# Mutating a nanobody against a Streptomyces DUF317 protein

The target is a DUF317 domain-containing protein from Streptomyces.

Target sequence: MSTMTAQMSSDGGPWRLYVVLYGETEWPTFRWELPGPVPTGAERRAVLDLLGYEVAPGAAWSWSEDSRDPDDDATATILIAAVGVRPISEGR

Starting nanobody, numbered sequentially along the chain: QVQLQESGGGLVQAGGSLRLSCAASGIIIRDNTLAWYRQTPGKQRERIAIILKDGKTFYVDSVKGRFTISRDDAKNTMYLQMNSLIPEDTAVYYCNLREYDGDSSTDFWGRGTQVTVSS

Predicted starting complex, target first:
Amino acid sequence: MSTMTAQMSSDGGPWRLYVVLYGETEWPTFRWELPGPVPTGAERRAVLDLLGYEVAPGAAWSWSEDSRDPDDDATATILIAAVGVRPISEGR
Amino acid sequence: QVQLQESGGGLVQAGGSLRLSCAASGIIIRDNTLAWYRQTPGKQRERIAIILKDGKTFYVDSVKGRFTISRDDAKNTMYLQMNSLIPEDTAVYYCNLREYDGDSSTDFWGRGTQVTVSS
Repeated sequence: MSTMTAQMSSDGGPWRLYVVLYGETEWPTFRWELPGPVPTGAERRAVLDLLGYEVAPGAAWSWSEDSRDPDDDATATILIAAVGVRPISEGR
Repeated sequence: QVQLQESGGGLVQAGGSLRLSCAASGIIIRDNTLAWYRQTPGKQRERIAIILKDGKTFYVDSVKGRFTISRDDAKNTMYLQMNSLIPEDTAVYYCNLREYDGDSSTDFWGRGTQVTVSS
């Protein structure tokens, strides 16, 4: 079964979580309404479930950072978390 | 044995409100994630509202601001307050309890309650 990638990111504003679907014009996405702390594991699972996905067996969240403009380190820091996910089975 | 029982469905005119209840027996809801799903004929069940054990809630955009999920752990019951109903809300509504065991989970489902919104 193929594993897809979900990412969760913020540039200091509200967090967003989305499932990367290459070749698609729209990706399943959830946006928190206000800036806040890093969403908890339980919150991430709930949001993924709402989008129709679950963390793949054995997958773990990985973190990275970048600048909004990668050529200009004075621009906002973007925090990015990624995890392998899979669609929720219908009978689960 | 675990049993979830929905109630409160029925026929309502557009713009109206309904409150659904889901009473649990054979399992304690306090430490579990609860959700409401809905299903229209010919479509898969749609997750519409989730409430975590700490009370945090999440909604799909189509119901956000109109529906409110809540839990009463002392009564072992959860609720869905549905306001400003529109015909597109017509569906069978199911309550769900998800019990996590490490990386795996088990879903328990109610039998569903019909909500019909007339124009």

All structures and binding effects described here are predicted by computation, not measured in the laboratory.

## I50F

The I50F variant is predicted to be a far worse binder than the starting design, our first reference. The nanobody's Ile50, in CDR2, rests against Ala46, Asp49 and Leu50 on a target helix. With phenylalanine there, the complex has no reliable modelled arrangement. The ring is probably too bulky for a position so close to the helix.

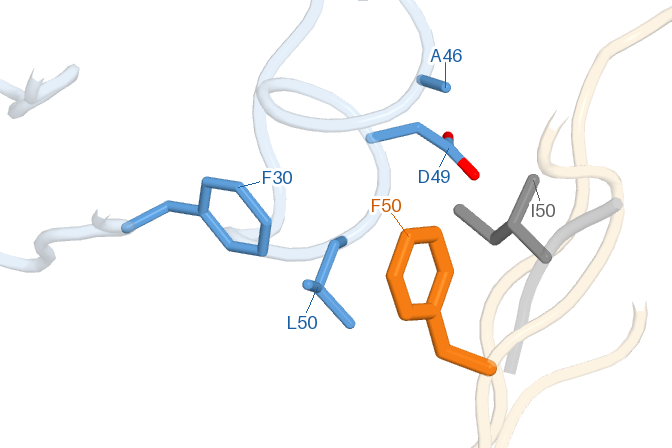
I50F with target Phe30, Ala46, Asp49 and Leu50, showing the old side chain in gray, the new one in orange and the target's residues in blue. In every panel, a dashed line is a polar contact in that particular model; the text goes by what most predictions agree on, which may be fewer bonds.

## I50Y

With I50Y, the nanobody is expected to bind much less tightly than the reference. Tyrosine brings a ring and a hydroxyl to the same helical patch, and again no convincing binding mode emerges. Both aromatic results suggest that this spot suits a compact aliphatic side chain.

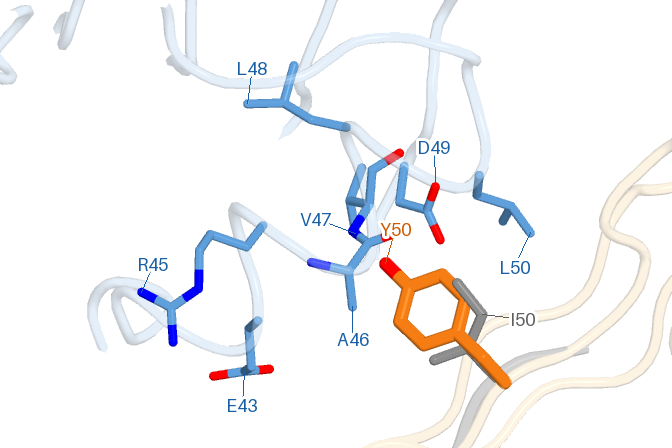
I50Y laid onto the earlier design's pose, with target residues including Ala46, Asp49 and Leu50.

## F58M

The computed verdict on F58M is strongly detrimental. Phe58, also in CDR2, lies against the target's Phe30 and Trp32 and the helix residues Glu43, Ala46 and Val47, a largely hydrophobic patch. Methionine leaves the docking uncertain. It is nonpolar too, but a flexible chain may be a poor substitute for a flat ring beside two aromatics.

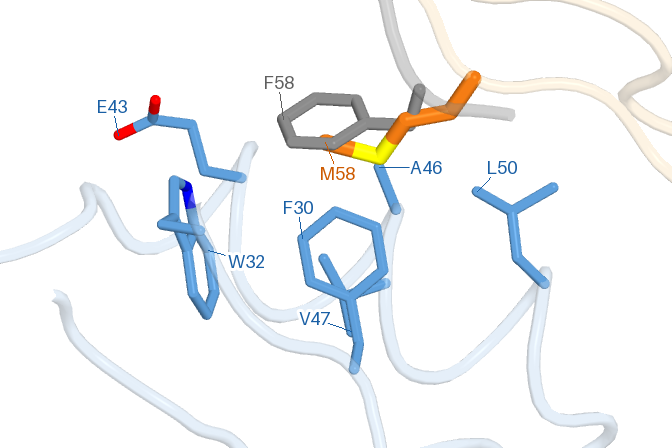
F58M with target Phe30, Trp32, Glu43, Ala46, Val47 and Leu50.

## F58K

Introducing F58K should give the target a far looser partner than the reference. Lysine could in principle pair with the target's Glu43, but the variant finds no well-defined placement. Losing the ring and bringing a charge into nonpolar surroundings are both likely costs.

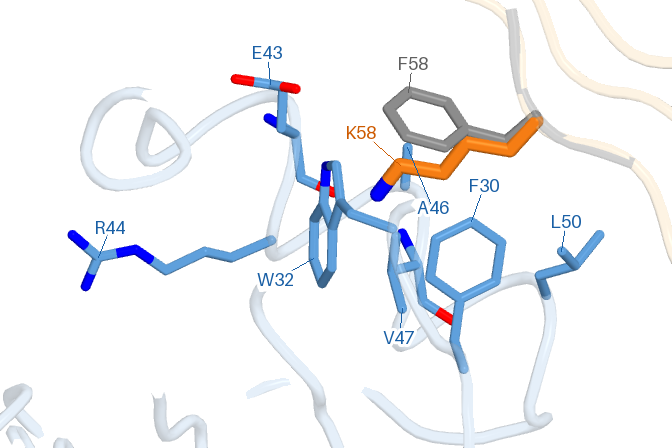
F58K laid onto the earlier design's pose, with target residues including Phe30, Trp32, Glu43 and Val47.

## R98K

The R98K variant is predicted to be a better binder than the reference. In CDR3, Arg98 forms a salt bridge with the target's Asp49 but also sits near the positive charge of the target's Arg92. Lysine keeps the bridge without that close approach, which plausibly relieves repulsion.

Other contacts appear as well: the nanobody's Arg47 meets target Ile88, and its Asp103 pairs with target Arg45 and touches Val55. R98K is carried forward as the new reference.

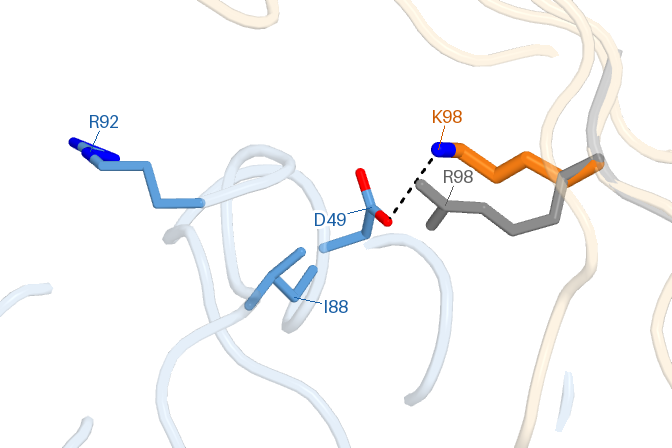
R98K with target Asp49, Ile88 and Arg92.

## F58V

Adding F58V is expected to make binding much weaker than in the new reference. No dependable structure of the complex results. Valine is hydrophobic but short, and presumably cannot span the patch from target Phe30 and Trp32 to the helix as phenylalanine does.

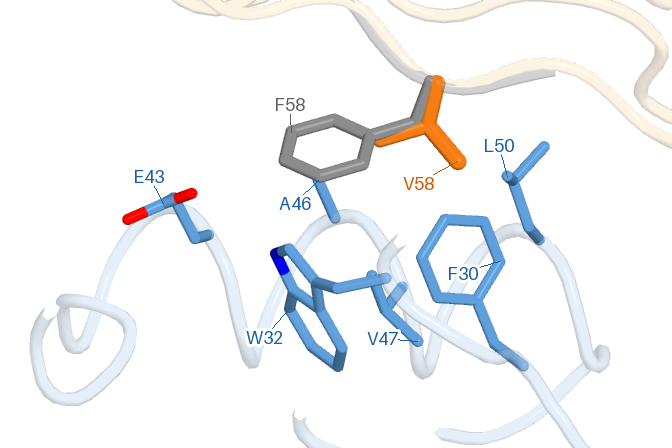
F58V laid onto the earlier design's pose, with target residues including Phe30, Trp32, Ala46 and Val47.

## F58L

F58L is computed to be highly unfavorable. Leucine comes closer than valine to the size of phenylalanine, yet the nanobody's position on the target is still unresolved. Hydrophobicity alone seems insufficient here, which points to the shape or aromatic character of the ring.

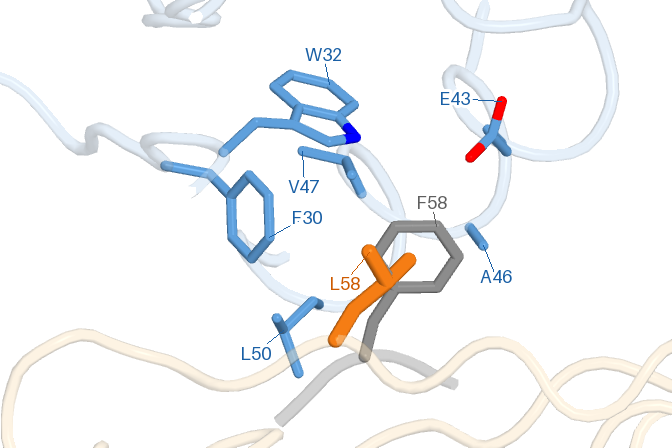
F58L with target Phe30, Trp32, Glu43, Ala46, Val47 and Leu50.

## D103E

With D103E, the target should find the nanobody about as tight a partner as the reference. Asp103, in CDR3, makes a salt bridge to the target's Arg45 and contacts Val55. Glutamate preserves both and adds some packing against Arg45. The site seems to accommodate either acid, and the reference keeps aspartate.

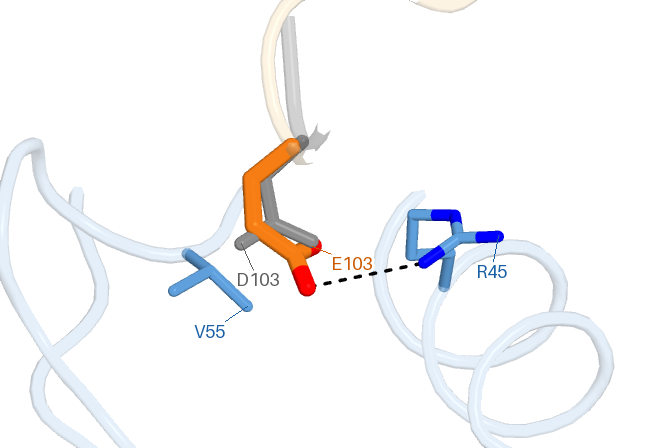
D103E with target Arg45 and Val55.

## F58N

The F58N variant is modelled as a worse binder than the reference, and it docks in a shifted position. Asparagine gives up the ring's contacts, instead lying against the target's Leu50 and hydrogen bonding to its backbone. The nanobody's Leu52 picks up target Ala46, Val47 and Leu50, while its Arg47 loses packing against Asp49, Leu50 and Ile88.

The penalty is smaller than for the other replacements of Phe58, perhaps because this alternative arrangement partly compensates.

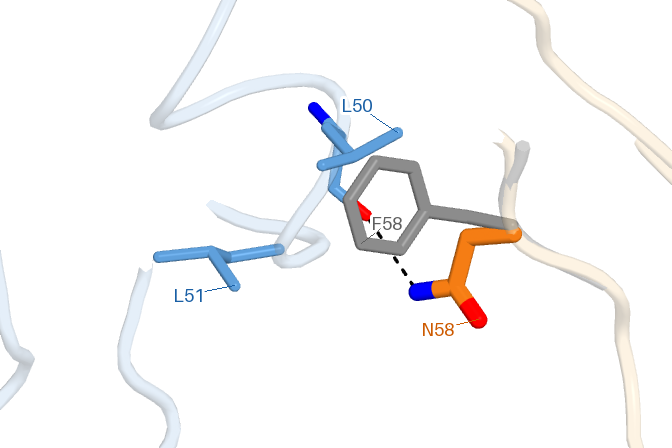
F58N with target Leu50 and Leu51, the old binder laid onto the new pose.

## G102Y

A nanobody carrying G102Y should bind far less strongly than the reference. Gly102, in CDR3, only grazes the target's Arg45, so lost contacts do not explain why tyrosine leaves no credible binding mode. The loop may need glycine's backbone freedom, or may lack room for a ring.

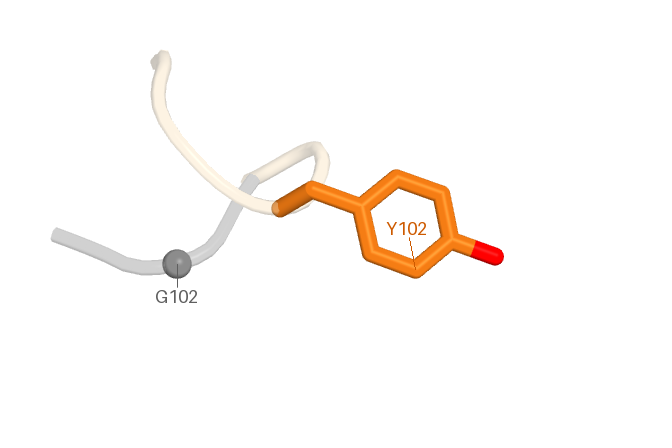
Close-up of G102Y, with no target residue near enough to be drawn.

## Y59K

The prediction for Y59K is beneficial. Position 59, in CDR2, only brushes the target's Phe30 and Leu50, whether it holds tyrosine or lysine. The new contact lies elsewhere, a salt bridge between the nanobody's Lys64 and the target's Glu33. The benefit may therefore be indirect, or reflect added positive charge facing an acidic target. The reference now carries R98K+Y59K.

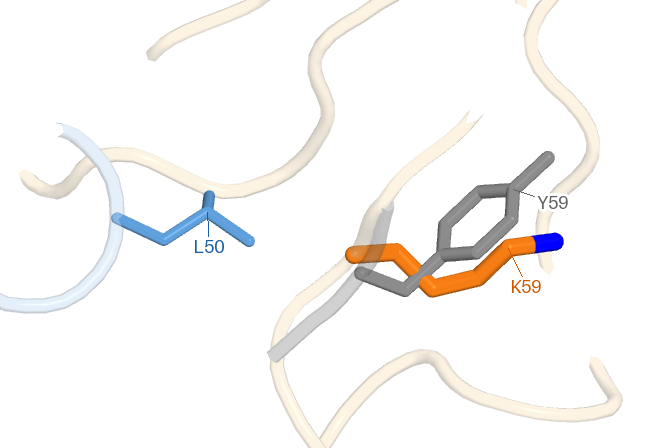
Y59K with target Leu50.

## K56T

Building in K56T is predicted to loosen binding greatly relative to the reference. Lys56, in CDR2, lies along the target's Glu43 and forms a salt bridge with it. Threonine has neither the reach nor the charge to do the same, which probably explains why the variant has no trustworthy docked structure.

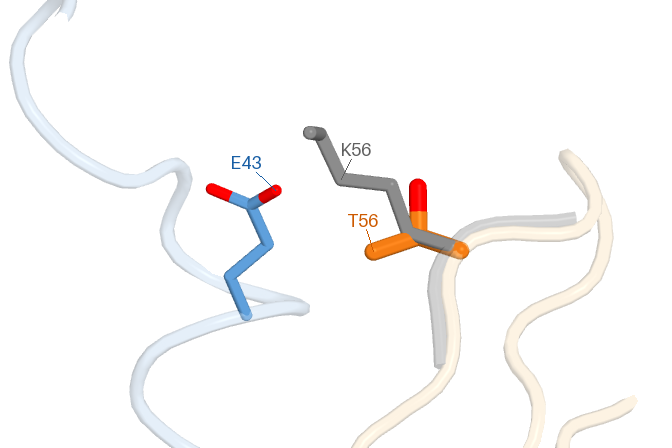
K56T with target Glu43.

## D107E

The D107E variant is predicted to be a much poorer binder than the reference. Asp107, in CDR3, sits against the target's Arg92, whereas glutamate makes no lasting contact with the target. The hydrogen bond from framework Tyr37 to target Asp49 also disappears. Since the charge is unchanged, the extra methylene is the likely problem, perhaps misplacing the carboxylate and disturbing its neighbors.

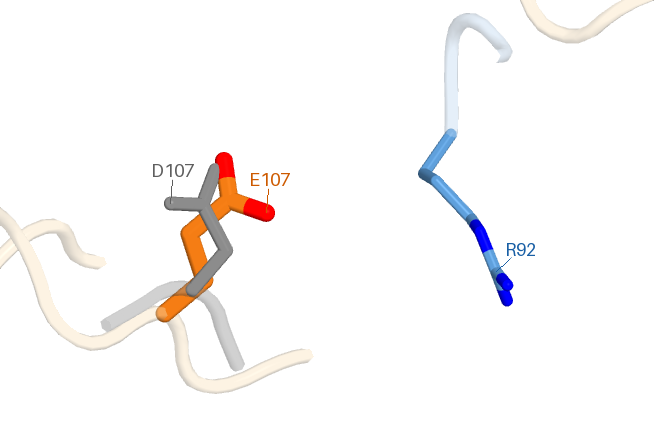
D107E with target Arg92.

## D103S

With D103S, binding is expected to be far weaker than in the reference. Serine loses aspartate's salt bridge to target Arg45 and its packing against Arg45 and Val55, with nothing persistent in their place. The nanobody's Asp107 also stops packing against target Arg92. Given that glutamate is tolerated, this CDR3 position appears to favor a negative charge.

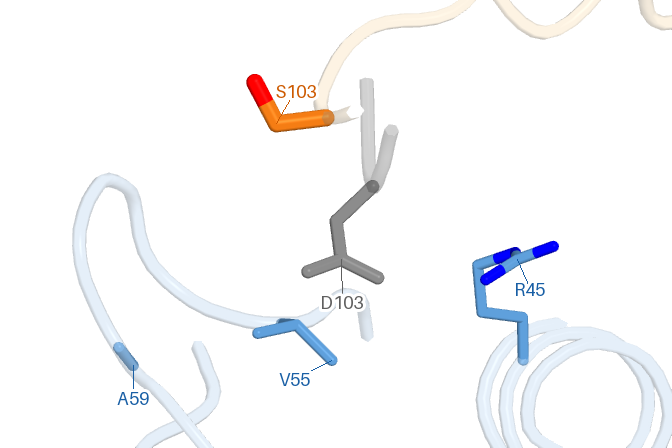
D103S with target Arg45, Val55 and Ala59.

## S105V

S105V is computed to be favorable. Ser105, in CDR3, hydrogen bonds to the target's Arg92 in the starting design but hardly reaches it in the current reference, and valine is just as marginal. Meanwhile the nanobody's Asp103 loses its bridge to target Arg45 and its contact with Val55, and Asp107 loses its packing against Arg92.

These contacts do not explain the gain. Beta-branched valine might favor a different loop conformation, but that is conjecture. The reference becomes R98K+Y59K+S105V.

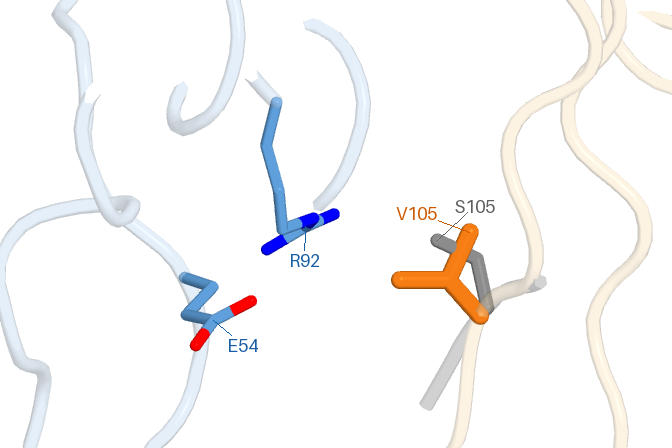
S105V with target Glu54 and Arg92.

## Y100V

Introducing Y100V should leave the target with a looser partner than the reference. Tyr100, in CDR3, lies against the target's Arg45, and aromatic rings are well suited to arginine side chains. Valine, probably too short, keeps no consistent contact. The nanobody's Asp107 regains its packing against target Arg92, but framework Gln44 loses its own against Glu90.

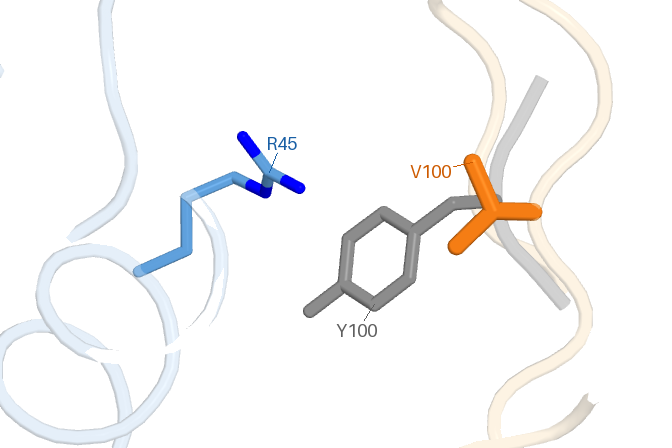
Y100V with target Arg45.

## L52F

The L52F variant is predicted to be a far worse binder than the reference. Leu52, in CDR2, fits against Ala42 and Glu43 near the start of the target helix. With phenylalanine, the nanobody settles into no clear orientation. As at position 50, a ring probably crowds a surface that an aliphatic side chain already fits.

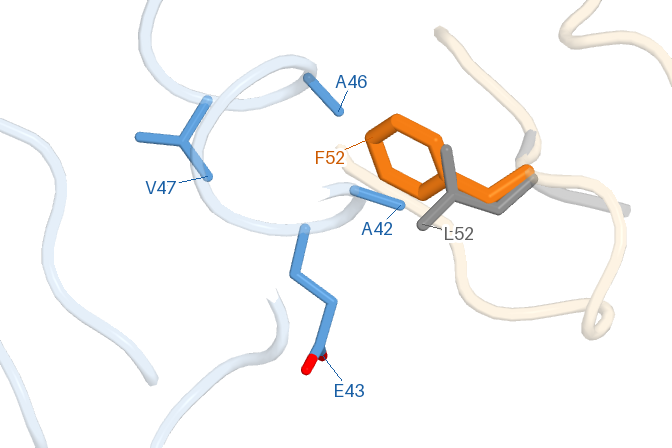
L52F laid onto the earlier design's pose, with target Ala42, Glu43, Ala46 and Val47.

## The final design

The best design overall is R98K+Y59K+S105V. It is predicted to bind far better than the starting nanobody, although confidence in its modelled interface is only moderate.

Final sequence: QVQLQESGGGLVQAGGSLRLSCAASGIIIRDNTLAWYRQTPGKQRERIAIILKDGKTFKVDSVKGRFTISRDDAKNTMYLQMNSLIPEDTAVYYCNLKEYDGDSVTDFWGRGTQVTVSS

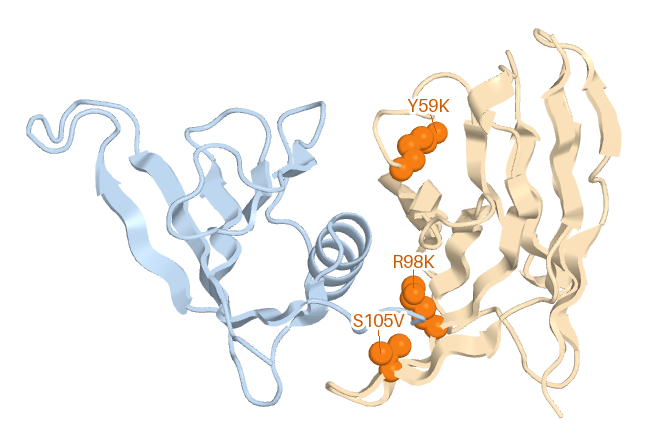
The final complex, with the target in pale blue, the binder in pale orange and the R98K, Y59K and S105V side chains as orange spheres.

## What this target wants from a binder

The predictions favor a nanobody that covers the target helix from Ala42 to Leu50 with closely fitted hydrophobic side chains. Phe58 reaches from that helix to target Phe30 and Trp32, and none of the replacements tried matches it. Ile50 and Leu52 are best kept aliphatic, since rings at either position are heavily penalized.

Around this core, the models favor complementary charges of the right length. The nanobody's Lys56 pairs with target Glu43, and its Asp107 forms a salt bridge with target Arg92 in the final design. At position 98, lysine is preferred to arginine for reaching target Asp49, probably because it avoids Arg92. Framework Arg47 and Tyr37 also engage Asp49, while Gln44 and Trp109 meet target Glu90 and Arg92 respectively, though none of these framework positions is tested by mutation.

In CDR3, the predictions favor Tyr100 against target Arg45 and an acid at position 103, although the latter's salt bridge does not persist in the final design. Lys59 and Val105 help while scarcely touching the target, so their roles remain uncertain. Beyond disturbing the hydrophobic core, the changes to avoid are threonine for Lys56, valine for Tyr100, tyrosine for Gly102, serine for Asp103 and even the seemingly conservative glutamate for Asp107.